The target was a MerR-family transcriptional regulator from Streptococcus, possibly a single domain of the full protein.

Target sequence: MDKYTLQKHISLRIRYLRKQKKMTQWELNKKANLGINYIYNIENKNLNIKLETLEKIIIALEVAEAEFFNFLNQEADSEITKTFEQISELPISKRRKLLDAINLILETLEQ

The starting binder was a nanobody: QVQLQESGGGLVQAGGSLRLSCAASGRGFSKYDVGWYRQAPGKERELVATILNNNIPLYADSVRGRFTIARDNAKNTVYLQMNSLNPEDTAVYYCNADRYLPRSGPSLDYWGQGTQVTVSS

This is the structural model for those sequences.
């Protein structure tokens, strides 16, 4: 069960990635060209984050948006994740056939 | 000023456990994020786990579910319980404490000397 809001998860993700990149709050704040103490307020005061501001932060952290939001996939079953990777490596025609078959199976399980 | 002293490293077989301790001296320990980074030979130092000043733990994906970080502010100490160790966990583990002070400009952070963890297969 997810006990945090999306905004809280985003603030925690910023804090994690900032530390992973060995940046202080001040350095990230400056690199993202934000007003004084903005990163501190995001991380410590749960400041509401505009999408434009979040985009600046993601750019300053030098991560792809997919990598930034990877925390949304952390609850996925590892076997499902591994299978998804295997499917993604297939040629497009085989991938389409397999997905069609899977969708048909899923429809029968719902009924 | 904060000084950090790691302990609890050593040699352990794969599948085993170790508990690292980071004891801090100085004032304001409860105001810091305190965490563990590790550096294997030939690699850059990477974040392992940190416990925030509000007691929220954050973990690297590679250790989630195996490692647990905890803070004891009464003893000015942070612990890293490491379970299900594998050889890829072999590294020097460093304690880090950091804190951003509004209006101070570049923040200060402090590092311990490091403690070796070696996991044999």
């Amino acid at each position: 069960m997810d006990k945090y809001t999306l905004q809280k998860h985003i603030s925690l993700r910023i804090r994690y990635l900032r530390k992973q990149k060995k940046m202080t709050q001040w350095e990230l704040n400056k690199k993202a060209n934000l007003g004084i103490n903005y990163i501190y307020n995001i991380e410590n005061k749960n400041l509401n984050i505009k999408l434009e501001t979040l985009e600046k932060i993601i750019i300053a952290l030098e991560v792809a948006e997919a990598e930034f939001f990877n925390f949304l996939n952390q609850e996925a079953d590892s076997e499902i994740t591994k299978t998804f990777e295997q499917i993604s490596e297939l040629p497009i025609s085989k991938r389409r056939k397999l997905l069609d078959a899977i969708n048909l199976i899923l429809e029968t399980l719902e009924q | 000023q904060v000084q950090l002293q790691e302990s609890g490293g050593g040699l352990v077989q794969a599948g085993g456990s170790l508990r690292l301790s980071c004891a801090a001296s100085g004032r304001g320990f409860s105001k810091y994020d305190v965490g563990w980074y590790r550096q294997a030979p030939g690699k850059e130092r990477e974040l392992v786990a940190t416990i925030l000043n509000n007691n929220i733990p954050l973990y690297a994906d590679s250790v989630r579910g195996r490692f647990t970080i905890a803070r004891d502010n009464a003893k000015n100490t942070v612990y890293l319980q490491m379970n299900s160790l594998n050889p890829e966990d072999t590294a020097v583990y460093y304690c880090n404490a950091d804190r951003y002070l509004p209006r101070s400009g570049p923040s200060l952070d402090y590092w311990g000397q490091g403690t070796q963890v070696t996991v044999s297969s």

Residues are numbered sequentially along each chain, without antibody conventions. All structures and binding effects here were computed, not measured, and may be mistaken.

The target's site included a helical stretch bearing L12, Y16 and the basic R15, R18 and K19, a loop with K22 and T24, and a neighboring patch around Q25, W26 and Y40. At the start, binder D33 in CDR1 and D98 in CDR3 formed salt bridges with the basic stretch. CDR2 lay along the same helix, CDR3 reached the aromatic patch, and framework residues added packing and hydrogen bonds. Each variant was compared with its parent, the best design up to that point.

## Variant 1: I56Y

I56Y in CDR2 gave a large predicted loss. The isoleucine had packed against target L12, whereas the tyrosine variant could not be placed on the target with confidence. A bulky aromatic ring may have been too much for this small hydrophobic contact. I56 stayed.

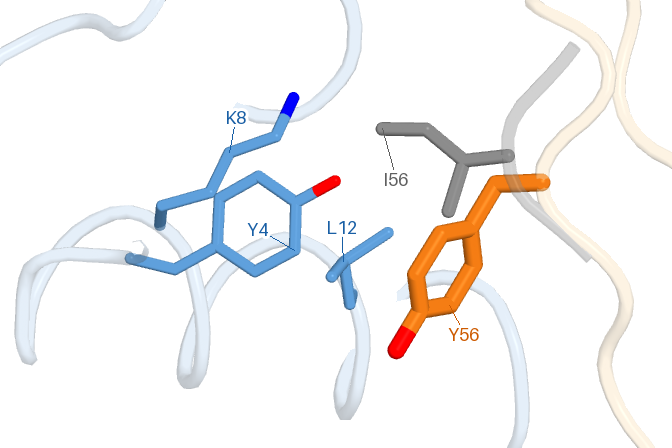
I56Y near target Y4, K8 and L12, with the old side chain gray, the new one orange and target residues blue. In every panel, a dashed line is a polar contact in that particular model; the description keeps to bonds found in a majority of the models.

## Variant 2: R99G

The CDR3 replacement R99G scored above the parent and was carried forward. Neither residue held a steady target contact. Next door, however, binder D98 gained a salt bridge to target R18, while binder L58 left target L12 and framework D61 and R64 lost their hydrogen bonds to target Q74. Removing the arginine, or loosening the backbone, may have let D98 engage the basic helix more fully.

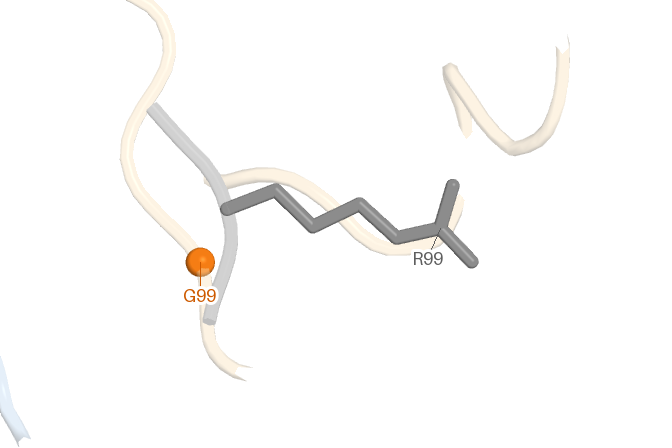
R99G, with no target residue near enough to draw.

## Variant 3: D98M

With D98M, also in CDR3, the design fell far below the parent. The aspartate had paired with target R18 and K19; methionine left no reliable model of the complex. An uncharged, greasy side chain presumably could not satisfy those positive groups, and D98 was kept.

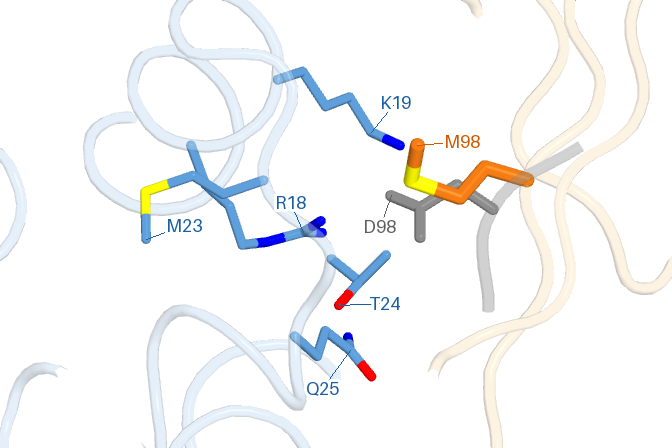
D98M beside target R18, K19, M23, T24 and Q25.

## Variant 4: R103E

R103E scored level with the parent. This CDR3 position made no lasting target contact with either charge, although framework Y37 picked up packing against target K19. Extra negative charge apparently offered little without a partner in reach. The replacement was not adopted.

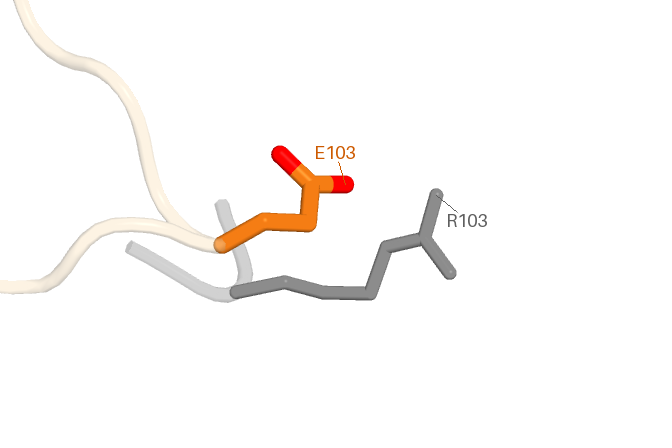
R103E, with no target residue close enough to appear.

## Variant 5: T50M

A large predicted loss followed T50M in CDR2. Threonine had rested against target K19, and with methionine the binding pose became uncertain. The longer side chain may have crowded the lysine where it met the binder's aspartates. T50 remained.

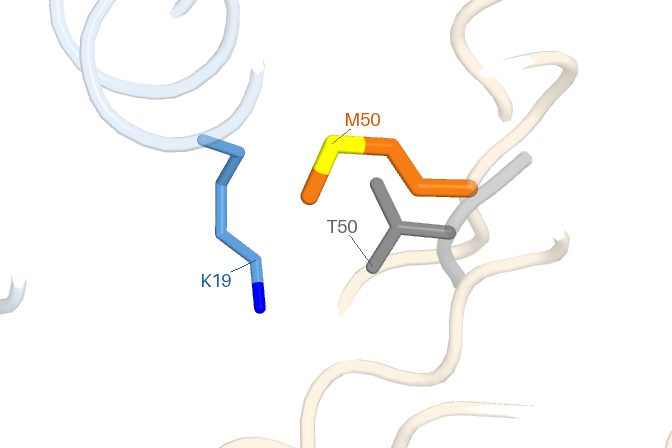
T50M next to target K19.

## Variant 6: I56L

I56L scored below the parent and was dropped. In the parent, this CDR2 isoleucine packed against both Y4 and L12 of the target; leucine kept only L12. The isomers are similarly hydrophobic but branch at different carbons. Together with the tyrosine result, this suggested that shape mattered here as well as hydrophobicity.

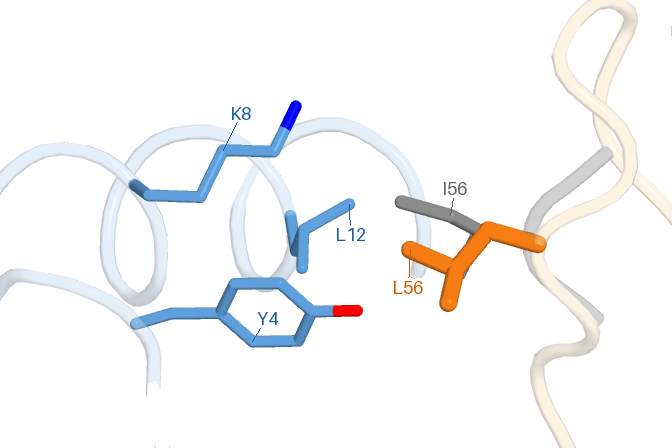
I56L alongside target Y4, K8 and L12.

## Variant 7: Y100W

Y100W in CDR3 made no appreciable difference to predicted binding. Tyrosine had packed against target Q25 and Y40, and tryptophan kept these contacts while also reaching target N44. The patch seemed to accept either aromatic ring without rewarding the larger one, so Y100 stayed.

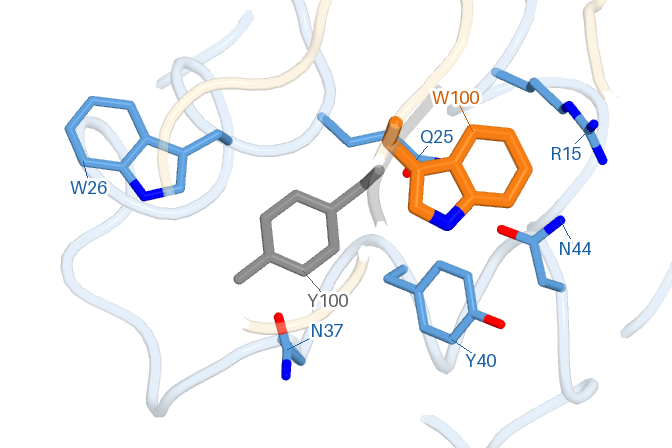
Y100W among target R15, Q25, W26, N37, Y40 and N44.

## Variant 8: D33E

The CDR1 replacement D33E scored far below the parent. Aspartate had formed salt bridges with target R15 and K19 and also packed against that lysine. Glutamate yielded no trustworthy pose despite carrying the same charge. Its extra methylene probably put the carboxylate out of position, and D33 was retained.

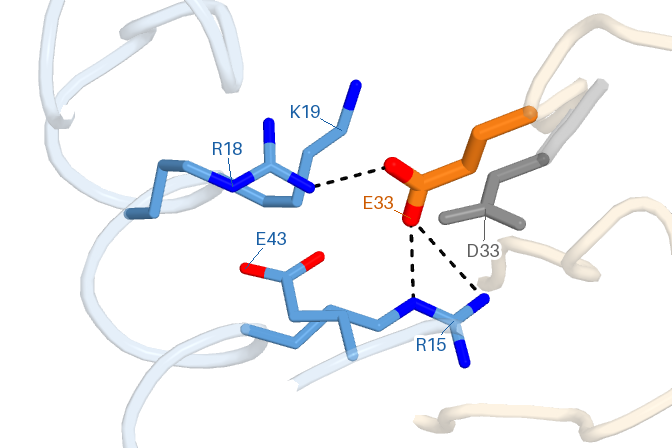
D33E with target R15, R18, K19 and E43.

## Variant 9: D109N

D109N, late in CDR3, brought a predicted gain and became the new parent. The aspartate had only grazed target T24, and asparagine had no steady contact. The replacement removed a charge at nearly constant size, which may have suited the surroundings of a neutral target residue, but no new contact accounted for the gain.

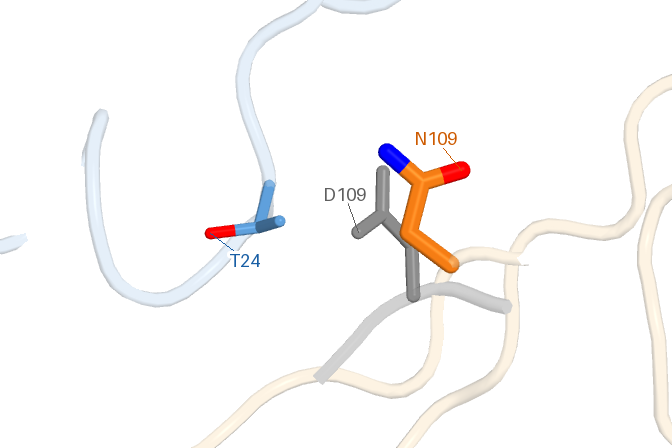
D109N near target T24.

## Variant 10: G105Y

Predicted binding was essentially unchanged by G105Y. This CDR3 glycine had just brushed target W26, and the tyrosine settled into no contact with it or any other target residue. Merely placing a ring near an aromatic patch did not produce packing. G105 was kept.

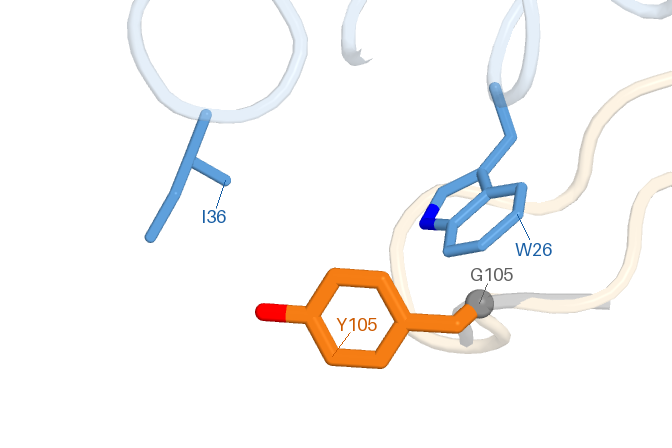
G105Y near target W26 and I36.

## Variant 11: T50Q

T50Q in CDR2 produced a large predicted loss. Where threonine had packed against target K19, glutamine left the complex without a dependable pose. Polar glutamine and nonpolar methionine had now fared alike, pointing to their shared length, or the loss of threonine's branch, as the likely problem. The parent stood.

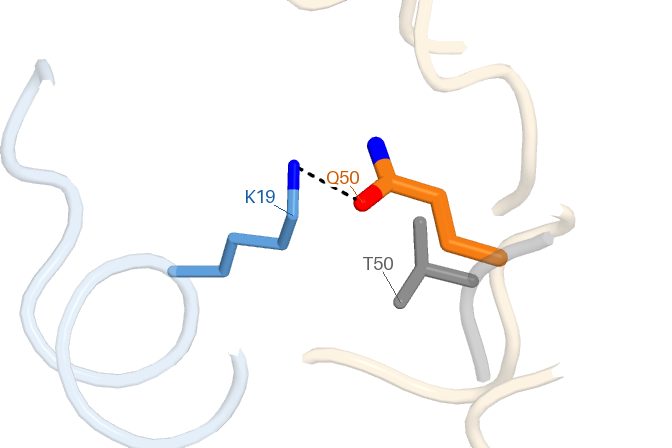
T50Q beside target K19.

## Variant 12: P106T

P106T in CDR3 scored far above the parent and was carried forward. Neither proline nor threonine steadily touched the target, but binder Y100 gained packing against target W26 and N37. Releasing proline's backbone constraint may have let the loop seat better on this patch. The gain came even though binder D33 now lay close to the like-charged target E43.

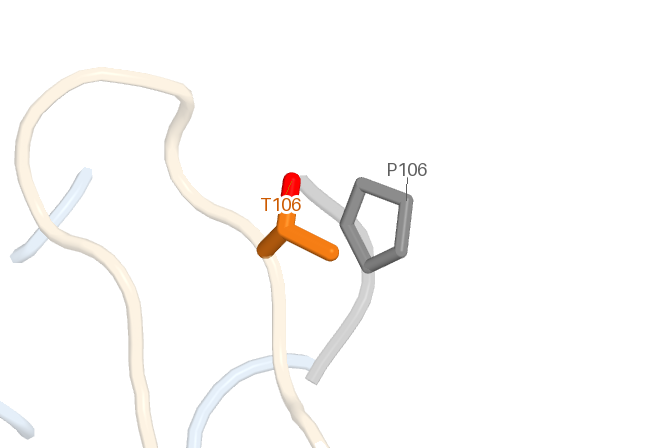
P106T, with the old binder laid onto the new pose and no target residue near enough to draw.

## Variant 13: L52T

The CDR2 replacement L52T came out about even with the parent. Threonine packed against target R15 as leucine had, and binder L58 regained its contact with target L12. The arginine seemed content with a smaller, more polar neighbor. With no advantage to the change, L52 stayed.

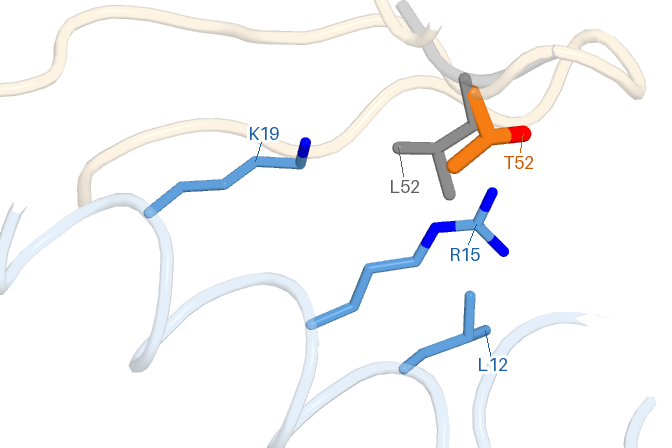
L52T with target L12, R15 and K19.

## Variant 14: N109D

N109D, restoring the original CDR3 residue, gave a predicted loss. Asparagine had lightly touched target T24 in this parent, whereas aspartate packed against it, and binder D33 was no longer close to target E43. Those changes did not obviously explain a loss, though bringing a charge against T24 without a partner may have been costly. The result agreed with variant 9, and N109 was kept.

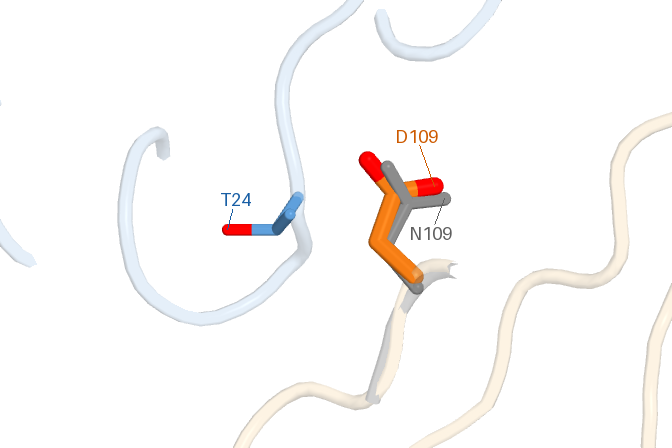
N109D next to target T24.

## Variant 15: S107H

S107H in CDR3 landed far below the parent and was discarded. Serine had packed against target T24 and hydrogen-bonded to the backbone of target Q25 and W26; histidine kept only the packing. Binder Y100 also lost contact with target W26, and framework Y37 its packing on target K19. New packing between framework R64 and target Q74, and the separation of binder D33 from target E43, did not compensate. A small hydroxyl probably fitted against the backbone where an imidazole ring could not.

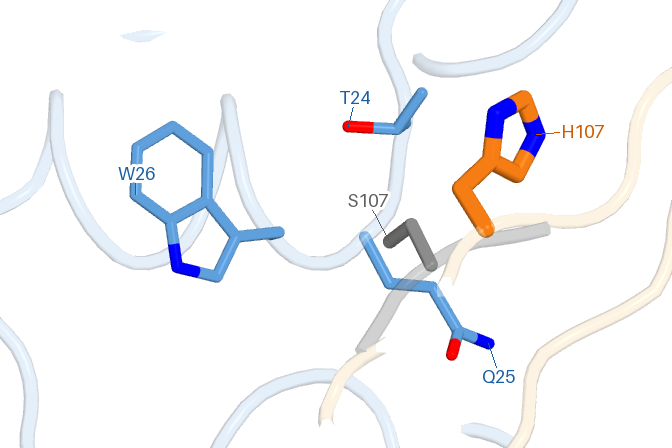
S107H beside target T24, Q25 and W26.

## Variant 16: D98S

D98S in CDR3 resulted in a large predicted loss. The salt bridges to target R18 and K19 gave way to a hydrogen bond with K19 alone. Binder S107 lost its bond to the target Q25 backbone, framework Y37 stopped packing on target K19, and binder D33 moved away from target E43. With methionine and serine both scoring poorly, the negative charge itself appeared important. D98 remained.

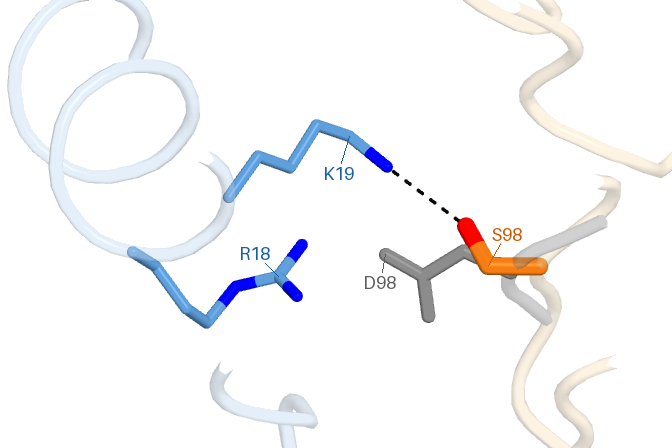
D98S with target R18 and K19.

## The resulting design

The best design combined R99G+P106T+D109N. It scored far above the start, and its interface was modelled with confidence.

Final sequence: QVQLQESGGGLVQAGGSLRLSCAASGRGFSKYDVGWYRQAPGKERELVATILNNNIPLYADSVRGRFTIARDNAKNTVYLQMNSLNPEDTAVYYCNADGYLPRSGTSLNYWGQGTQVTVSS

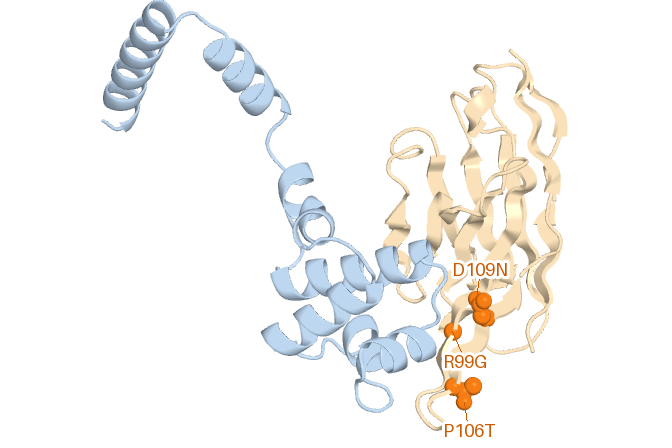
The whole final complex, with the target pale blue, the binder pale orange and side chains that differ from the start as orange spheres.

## What this target wants from a binder

The predictions favored aspartates at binder positions 33 and 98, pairing with target R15, R18 and K19. Around them, they favored a compact threonine at 50 against target K19 and isoleucine at 56 against target Y4 and L12. Framework Y37, R45 and L47 also met the target around K19, though they were never varied.

In CDR3, the models favored serine at 107 for the backbone of target Q25 and W26, and accepted either tyrosine or tryptophan at 100 against target Q25 and Y40. Every predicted gain came from a CDR3 position with little or no direct contact: glycine at 99, threonine at 106 and neutral asparagine at 109. Binder positions 52, 103 and 105 tolerated the replacements tried, without benefit.

The predictions argued against lengthening binder side chains at 33 or 50, removing the charge at 98, reshaping the isoleucine at 56, adding bulk at 107 and leaving an aspartate at 109.